# Side-chain swaps in a minibinder against a bacterial DUF2185 protein

The target was a bacterial DUF2185 domain-containing protein, possibly represented here by a single domain.

Target sequence: MLNQIQIAGLPKPMDSWPFDQSPDCAVITLRQILDGTAAILEVSHDSDDHGWQFMTPGDPKEEDLVLICFSHLIELDSSLLELAQLEPGWIATRVSPGKPWRCEPNPDEAR

Starting binder, a three-helix protein of 67 residues: PPEYSQEDIFLNRLRKFFKRAIEKTGISKEEIIKILEDKIEEAKKSSEPNAKYQISALKRLIEELKQ

Predicted starting complex, target first:
Amino acid sequence: MLNQIQIAGLPKPMDSWPFDQSPDCAVITLRQILDGTAAILEVSHDSDDHGWQFMTPGDPKEEDLVLICFSHLIELDSSLLELAQLEPGWIATRVSPGKPWRCEPNPDEAR
Amino acid sequence: PPEYSQEDIFLNRLRKFFKRAIEKTGISKEEIIKILEDKIEEAKKSSEPNAKYQISALKRLIEELKQ
Repeated sequence: MLNQIQIAGLPKPMDSWPFDQSPDCAVITLRQILDGTAAILEVSHDSDDHGWQFMTPGDPKEEDLVLICFSHLIELDSSLLELAQLEPGWIATRVSPGKPWRCEPNPDEAR
Repeated sequence: PPEYSQEDIFLNRLRKFFKRAIEKTGISKEEIIKILEDKIEEAKKSSEPNAKYQISALKRLIEELKQ
């Protein structure tokens, strides 16, 4: 007899994927985030297309951009799962990794 | 929400990223095109499951910048 729980496997946060964009969708990050010399400190959830941006607050060089899938970025930094409920049109910021996210309406979308 | 494809959403991320880069640093369109061309070559070597539409979006942005 197939065990439906066993077929579903572990608790399925990735199968039930908590974000409103596919785990396979492409996202923008930076080389220094991938190699661990910088951290994601800003996340915006855009109201126009419900896209997600992951940033450091500095002025990163455009040549440092790296393109990966959303699920891969979550594997790299699972603290981003805390932001699954961040509303479109909002931005989340934190002082450093391990500190709480502060969420607010994104000023760039305020009018 | 609108019916955007994943490629279209990704293209929007690229547009927003480089629009901000132009505003903050004054990087030229020609410099951006070279960066996008390098990312296309990287994506051709990538095992990412969506590299194909990444390449398509990158090419579409290059075309937009040339106009």

The target site combined nonpolar strand residues (Ala26, Ile28, Leu65, Leu67) with many acidic side chains, including Asp24, Asp46, Asp48, Asp49, Asp59, Glu62 and Glu63. No measurements entered this account; all structures and effects were predicted. Each step altered the best design so far, called the current lead, and was judged against it.

## Step 1: Q6K

By the model's reckoning, the Q6K variant was a weaker binder than the current lead. In the binder's first helix, Gln6 had hydrogen-bonded to target Ser22 and rested against Cys25. Lysine found no lasting partner, so its charge apparently offered nothing in exchange.

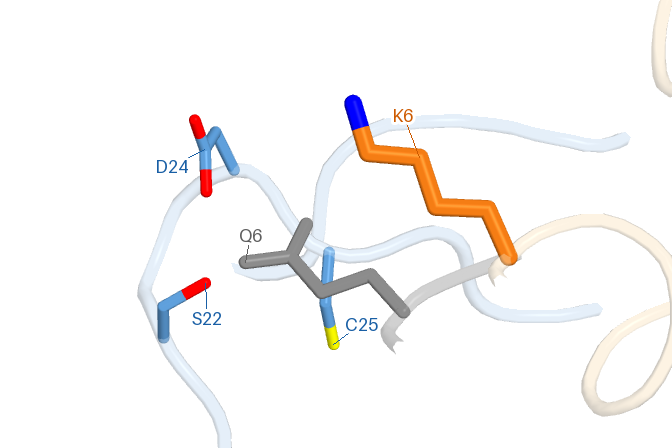
Q6K beside target Ser22, Asp24 and Cys25, with the old side chain gray, the new one orange and target residues blue. Throughout, dashed lines are the polar contacts of just the one model drawn; a bond that most other predictions lack is treated as absent in the text.

## Step 2: I27V

For I27V, predicted binding moved in neither direction. Valine preserved this binder loop's contact with target Glu62, suggesting that the extra carbon of isoleucine was dispensable. The swap was not kept.

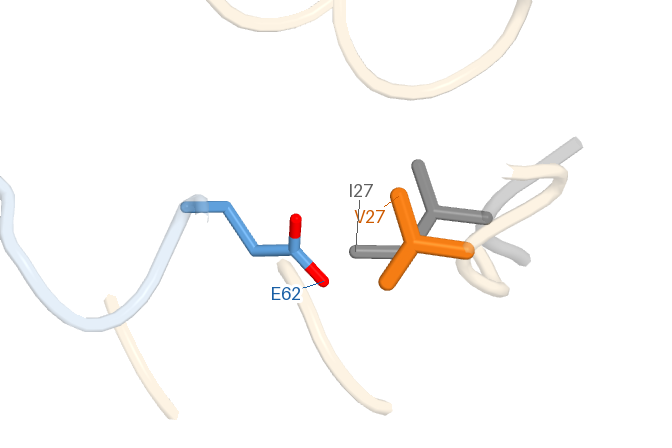
I27V beside target Glu62.

## Step 3: P2A, R13Q, R20L and E48D

The computed effect of P2A, R13Q, R20L and E48D together was severely detrimental, and the binder could not be placed reliably. Binder Arg13, in helix 1, had formed a salt bridge with target Asp49, and the loop residue Glu48 a hydrogen bond with target His72. Binder Pro2 and Arg20 had made little or no contact. No individual swap could be blamed.

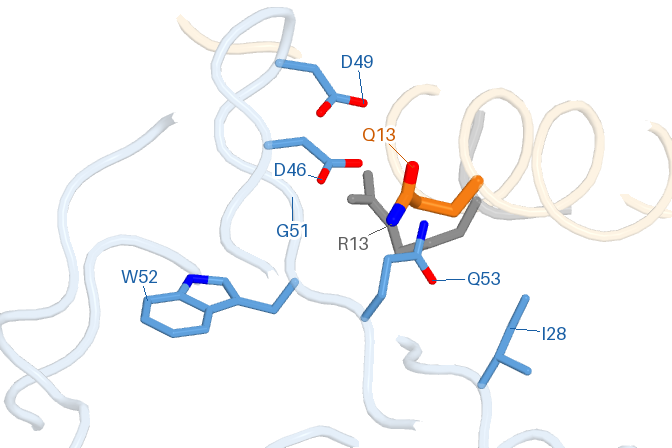
R13Q near target Ile28, Asp46, Asp49 and Gln53, with the variant superimposed on the earlier pose.

## Step 4: Q54V

Our model estimated that Q54V boosted binding, and the variant became the current lead. Gln54, in binder helix 3, had lain against target Ala26, whereas valine only grazed Ala26 and Leu67. A small nonpolar group may have suited this hydrophobic patch better than an amide, although the contacts alone did not explain the gain.

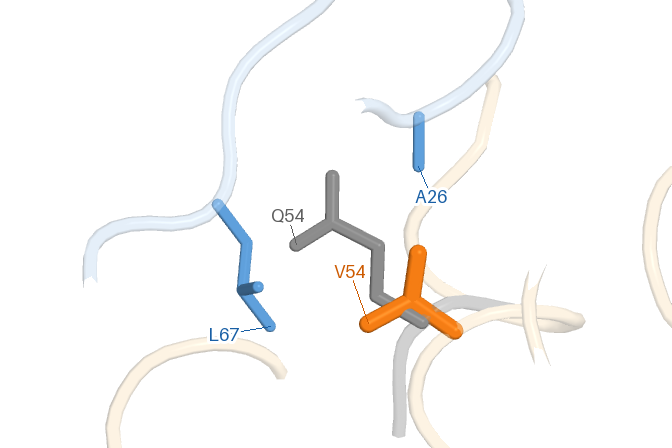
Q54V beside target Ala26 and Leu67.

## Step 5: I9V

With I9V made, recognition of the target was predicted to improve, and the swap was carried forward. Both side chains at this helix 1 position touched target Asp49, while binder Arg13 lost a hydrogen bond to target Gln53. These contacts offered no clear reason for the benefit.

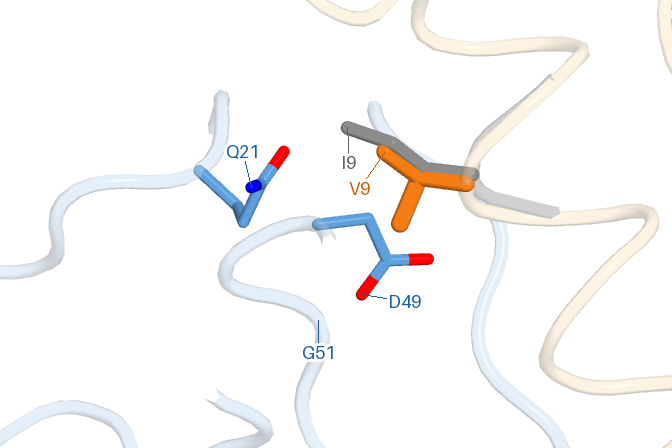
I9V near target Gln21, Asp49 and Gly51.

## Step 6: Q6K

In this background, the model rated Q6K a weaker binder than the current lead. Lysine traded glutamine's contact with target Cys25 for a salt bridge to Asp24, and binder Asn50 lost its hydrogen bond to the Asp24 backbone. Both lysine variants thus gave up Cys25, and an exposed ion pair apparently could not compensate.

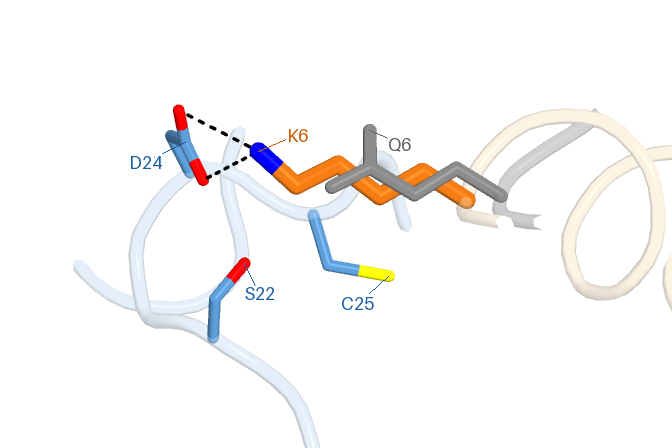
Q6K near target Ser22, Asp24 and Cys25.

## Step 7: F10D, R20Y, K24Q and Y53E

With F10D, R20Y, K24Q and Y53E, predicted binding went sharply downward, leaving no trustworthy pose. Binder Phe10 in helix 1 had covered target Ala26 and Leu67, and Tyr53 in helix 3 had touched Ala26 and hydrogen-bonded to its backbone. Binder Lys24 had met target Asp59, while Arg20 was peripheral. Placing carboxylates on a nonpolar patch of an acidic target was a plausible cause, but was not tested separately.

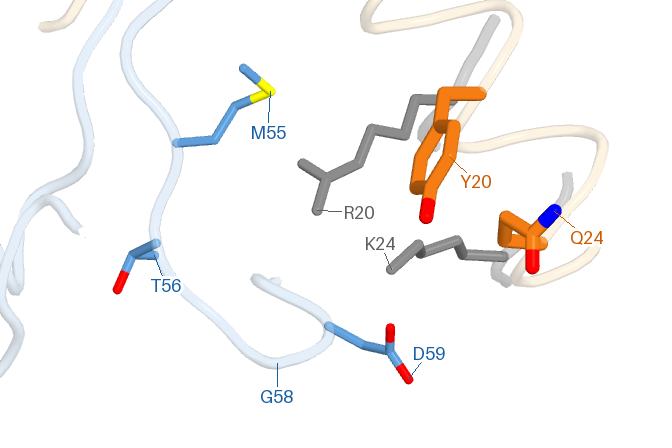
R20Y and K24Q near target Met55, Thr56, Gly58 and Asp59, with the variant overlaid on the earlier pose.

## Step 8: R13Q

The modelled effect of R13Q on binding was favorable, giving a new lead. Arginine had formed salt bridges with target Asp46 and Asp49 and touched Ile28, Gly51 and Gln53. Glutamine hydrogen-bonded to the same aspartates and stayed against Gly51, while binder Asn12 gained a hydrogen bond to target Asp48. A shorter, neutral donor may have fitted this acidic cluster at a lower cost in desolvation. The result also suggested that R13Q alone did not account for step 3.

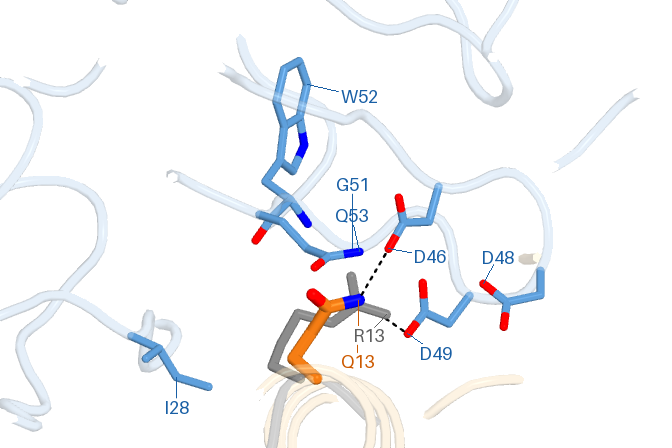
R13Q among target Ile28, Asp46, Asp48, Asp49, Gly51 and Gln53.

## Step 9: L14S, F18L, I35L and E48D

Our model estimated that L14S, F18L, I35L and E48D greatly diminished binding, and it found no dependable pose. In binder helix 1, Leu14 had contacted target Ile28, and Phe18 had contacted Glu62 and Leu65. Binder Ile35, in helix 2, had adjoined target Glu62 and Glu63, while binder Glu48 was marginal. Disrupted hydrophobic packing was a reasonable inference, though E48D, shared with step 3, could not be excluded.

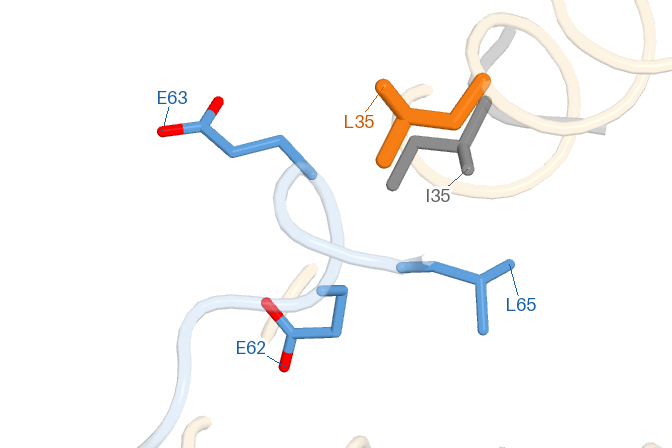
I35L near target Glu62, Glu63 and Leu65, with the variant placed on the earlier pose.

## Step 10: N12S

Recognition of the target was expected to deteriorate with N12S. Asn12, in binder helix 1, had hydrogen-bonded to both target Asp48 and Asp49. Serine held only Asp49, probably because its short hydroxyl side chain could not span the pair.

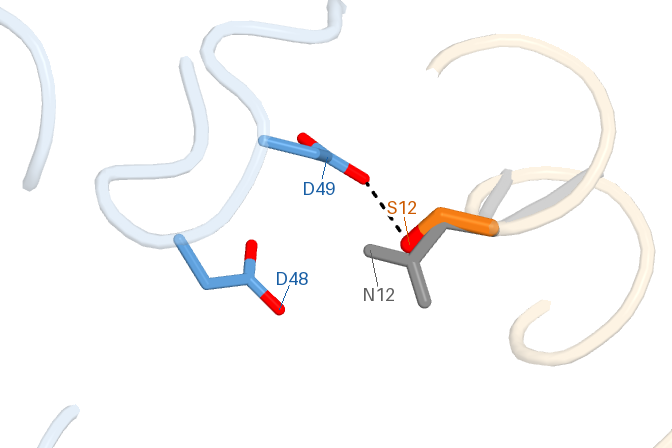
N12S beside target Asp48 and Asp49.

## Step 11: T25K

By the model's reckoning, the T25K variant bound about as well as the current lead, and it was set aside. Late in binder helix 1, threonine had hydrogen-bonded to target Glu62. Lysine formed a salt bridge there and also reached Asp59 and the Pro60 backbone. The cost of ordering a long, solvated side chain may have offset these additions.

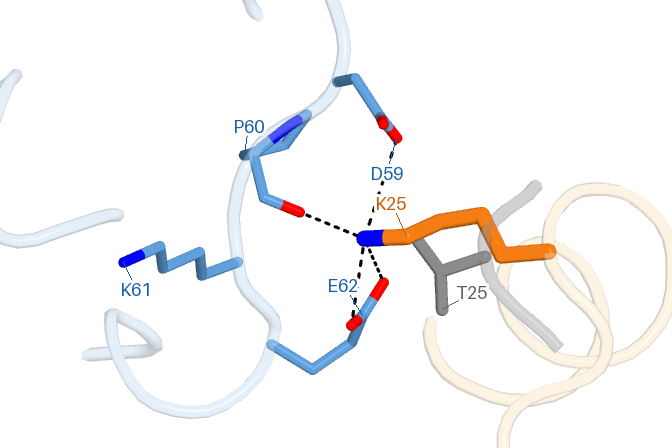
T25K near target Asp59, Pro60, Lys61 and Glu62.

## Step 12: K34E

K34E shifted predicted binding neither up nor down, and was not retained. Neither residue at this helix 2 position engaged the target steadily, which probably explained why charge reversal was tolerated.

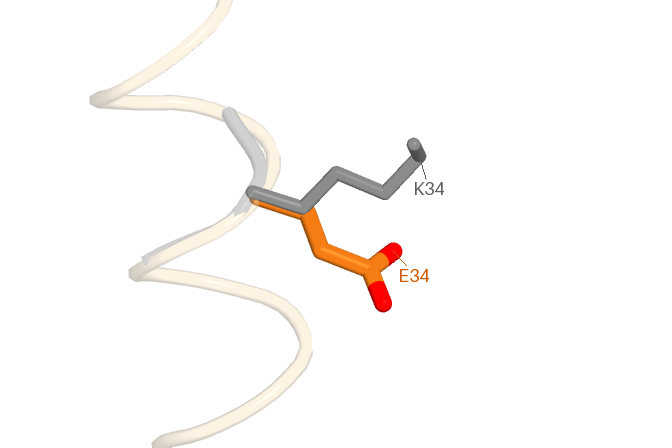
K34E, with no target residue close enough to be drawn.

## Step 13: Y4L, T25K, I27V and P49K

The computed effect of Y4L, T25K, I27V and P49K was favorable, and all were carried forward. In the binder's N-terminal loop, Leu4 kept tyrosine's contact with target Asp49 but not Asp48. Binder Lys25 formed salt bridges with target Asp59 and Glu62, Val27 only brushed Glu62, and the loop residue Lys49 had no stable partner. Added positive charge may have complemented the acidic surface. However, T25K and I27V had each been neutral alone, and no single swap could be credited.

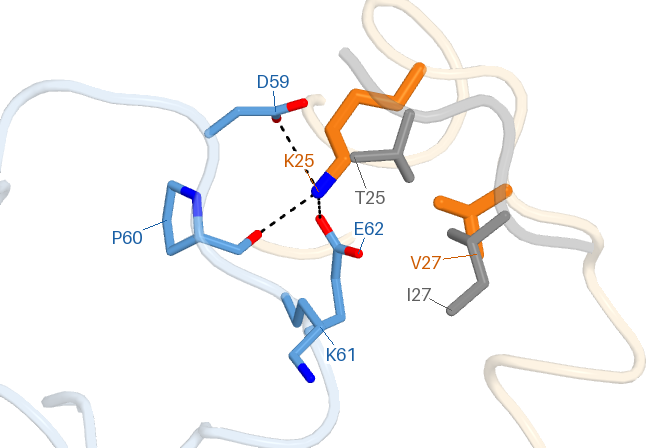
T25K and I27V near target Asp59, Pro60, Lys61 and Glu62.

## Step 14: N12S

Our model estimated that N12S diminished binding in this lead too. Serine again kept target Asp49 and lost Asp48. New contacts from binder Phe10 to target Ile28 and from binder Gln13 to target Gln53 did not offset the loss, supporting a role for the asparagine bridge.

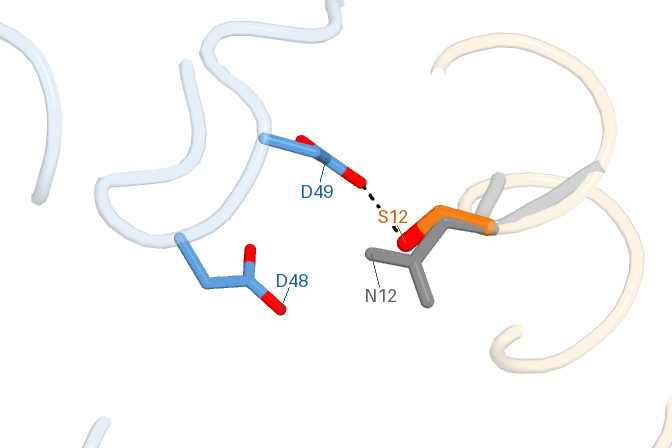
N12S next to target Asp48 and Asp49.

## Step 15: I35V

With I35V, recognition was predicted to continue essentially unaltered, so the current lead stood. Valine maintained the helix 2 contacts with target Glu62 and Glu63, suggesting that a smaller branched side chain sufficed.

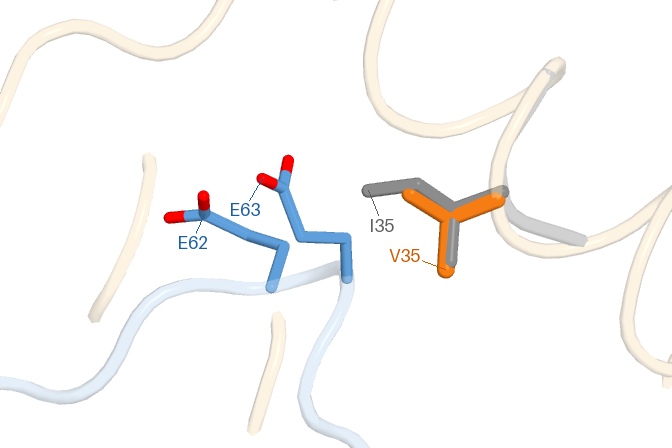
I35V beside target Glu62 and Glu63.

## Step 16: F10M, Q13Y, N50V and Y53M

The model rated the F10M, Q13Y, N50V and Y53M variant a far weaker binder than the current lead, and placed it differently. Binder Met10 kept target Leu67 but lost Ala26. Binder Tyr13 abandoned the aspartates for target Ile28, Gln53, Met55 and Leu65. In binder helix 3, Val50 and Met53 lost the hydrogen bonds to the backbone of target Asp24 and Ala26. Removing these polar anchors may have unseated the binder, although their contributions were not separable.

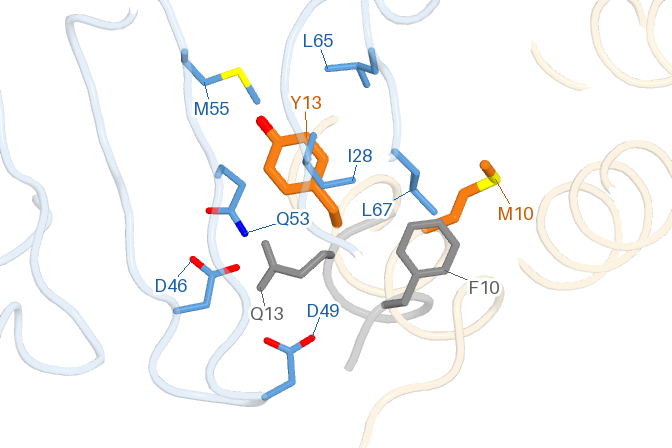
Q13Y and F10M near target Ile28, Asp46, Asp49, Gln53, Met55, Leu65 and Leu67.

## The resulting design

The best design came from step 13 and carried Y4L, I9V, R13Q, T25K, I27V, P49K and Q54V. It was predicted to bind far better than the starting design, with a confidently modelled interface.

Final sequence: PPELSQEDVFLNQLRKFFKRAIEKKGVSKEEIIKILEDKIEEAKKSSEKNAKYVISALKRLIEELKQ

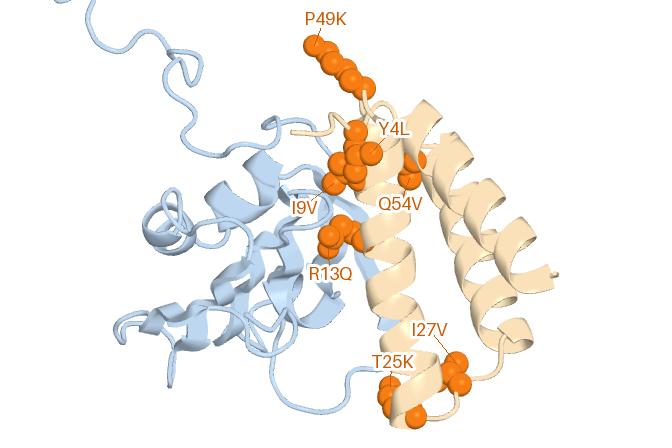
The final complex, with the target pale blue, the binder pale orange and side chains that differ from the start shown as orange spheres.

## What the predictions favored

The predictions favored a hydrophobic center, with binder Phe10, Leu14, Phe17, Phe18 and Leu58 covering target Ala26, Ile28, Leu65 and Leu67. Beside it, binder Asn50 and Tyr53 hydrogen-bonded to the target backbone. Support for these positions came from contacts and combined swaps only.

Single swaps gave firmer guidance. At target Asp46, Asp48 and Asp49, the model preferred amides at binder positions 12 and 13, which worked alongside the salt bridges of binder Lys16. It also preferred glutamine to lysine at binder position 6, and valine at positions 9 and 54. Near target Asp59 and Glu62, binder Lys25 was compatible but not beneficial alone, and either isoleucine or valine served at binder positions 27 and 35.

The predictions argued against shortening binder Asn12 to serine and, less specifically, against combinations that stripped the hydrophobic center or the backbone hydrogen bonds. Despite the target's acidity, an added salt bridge did not by itself assure better predicted binding.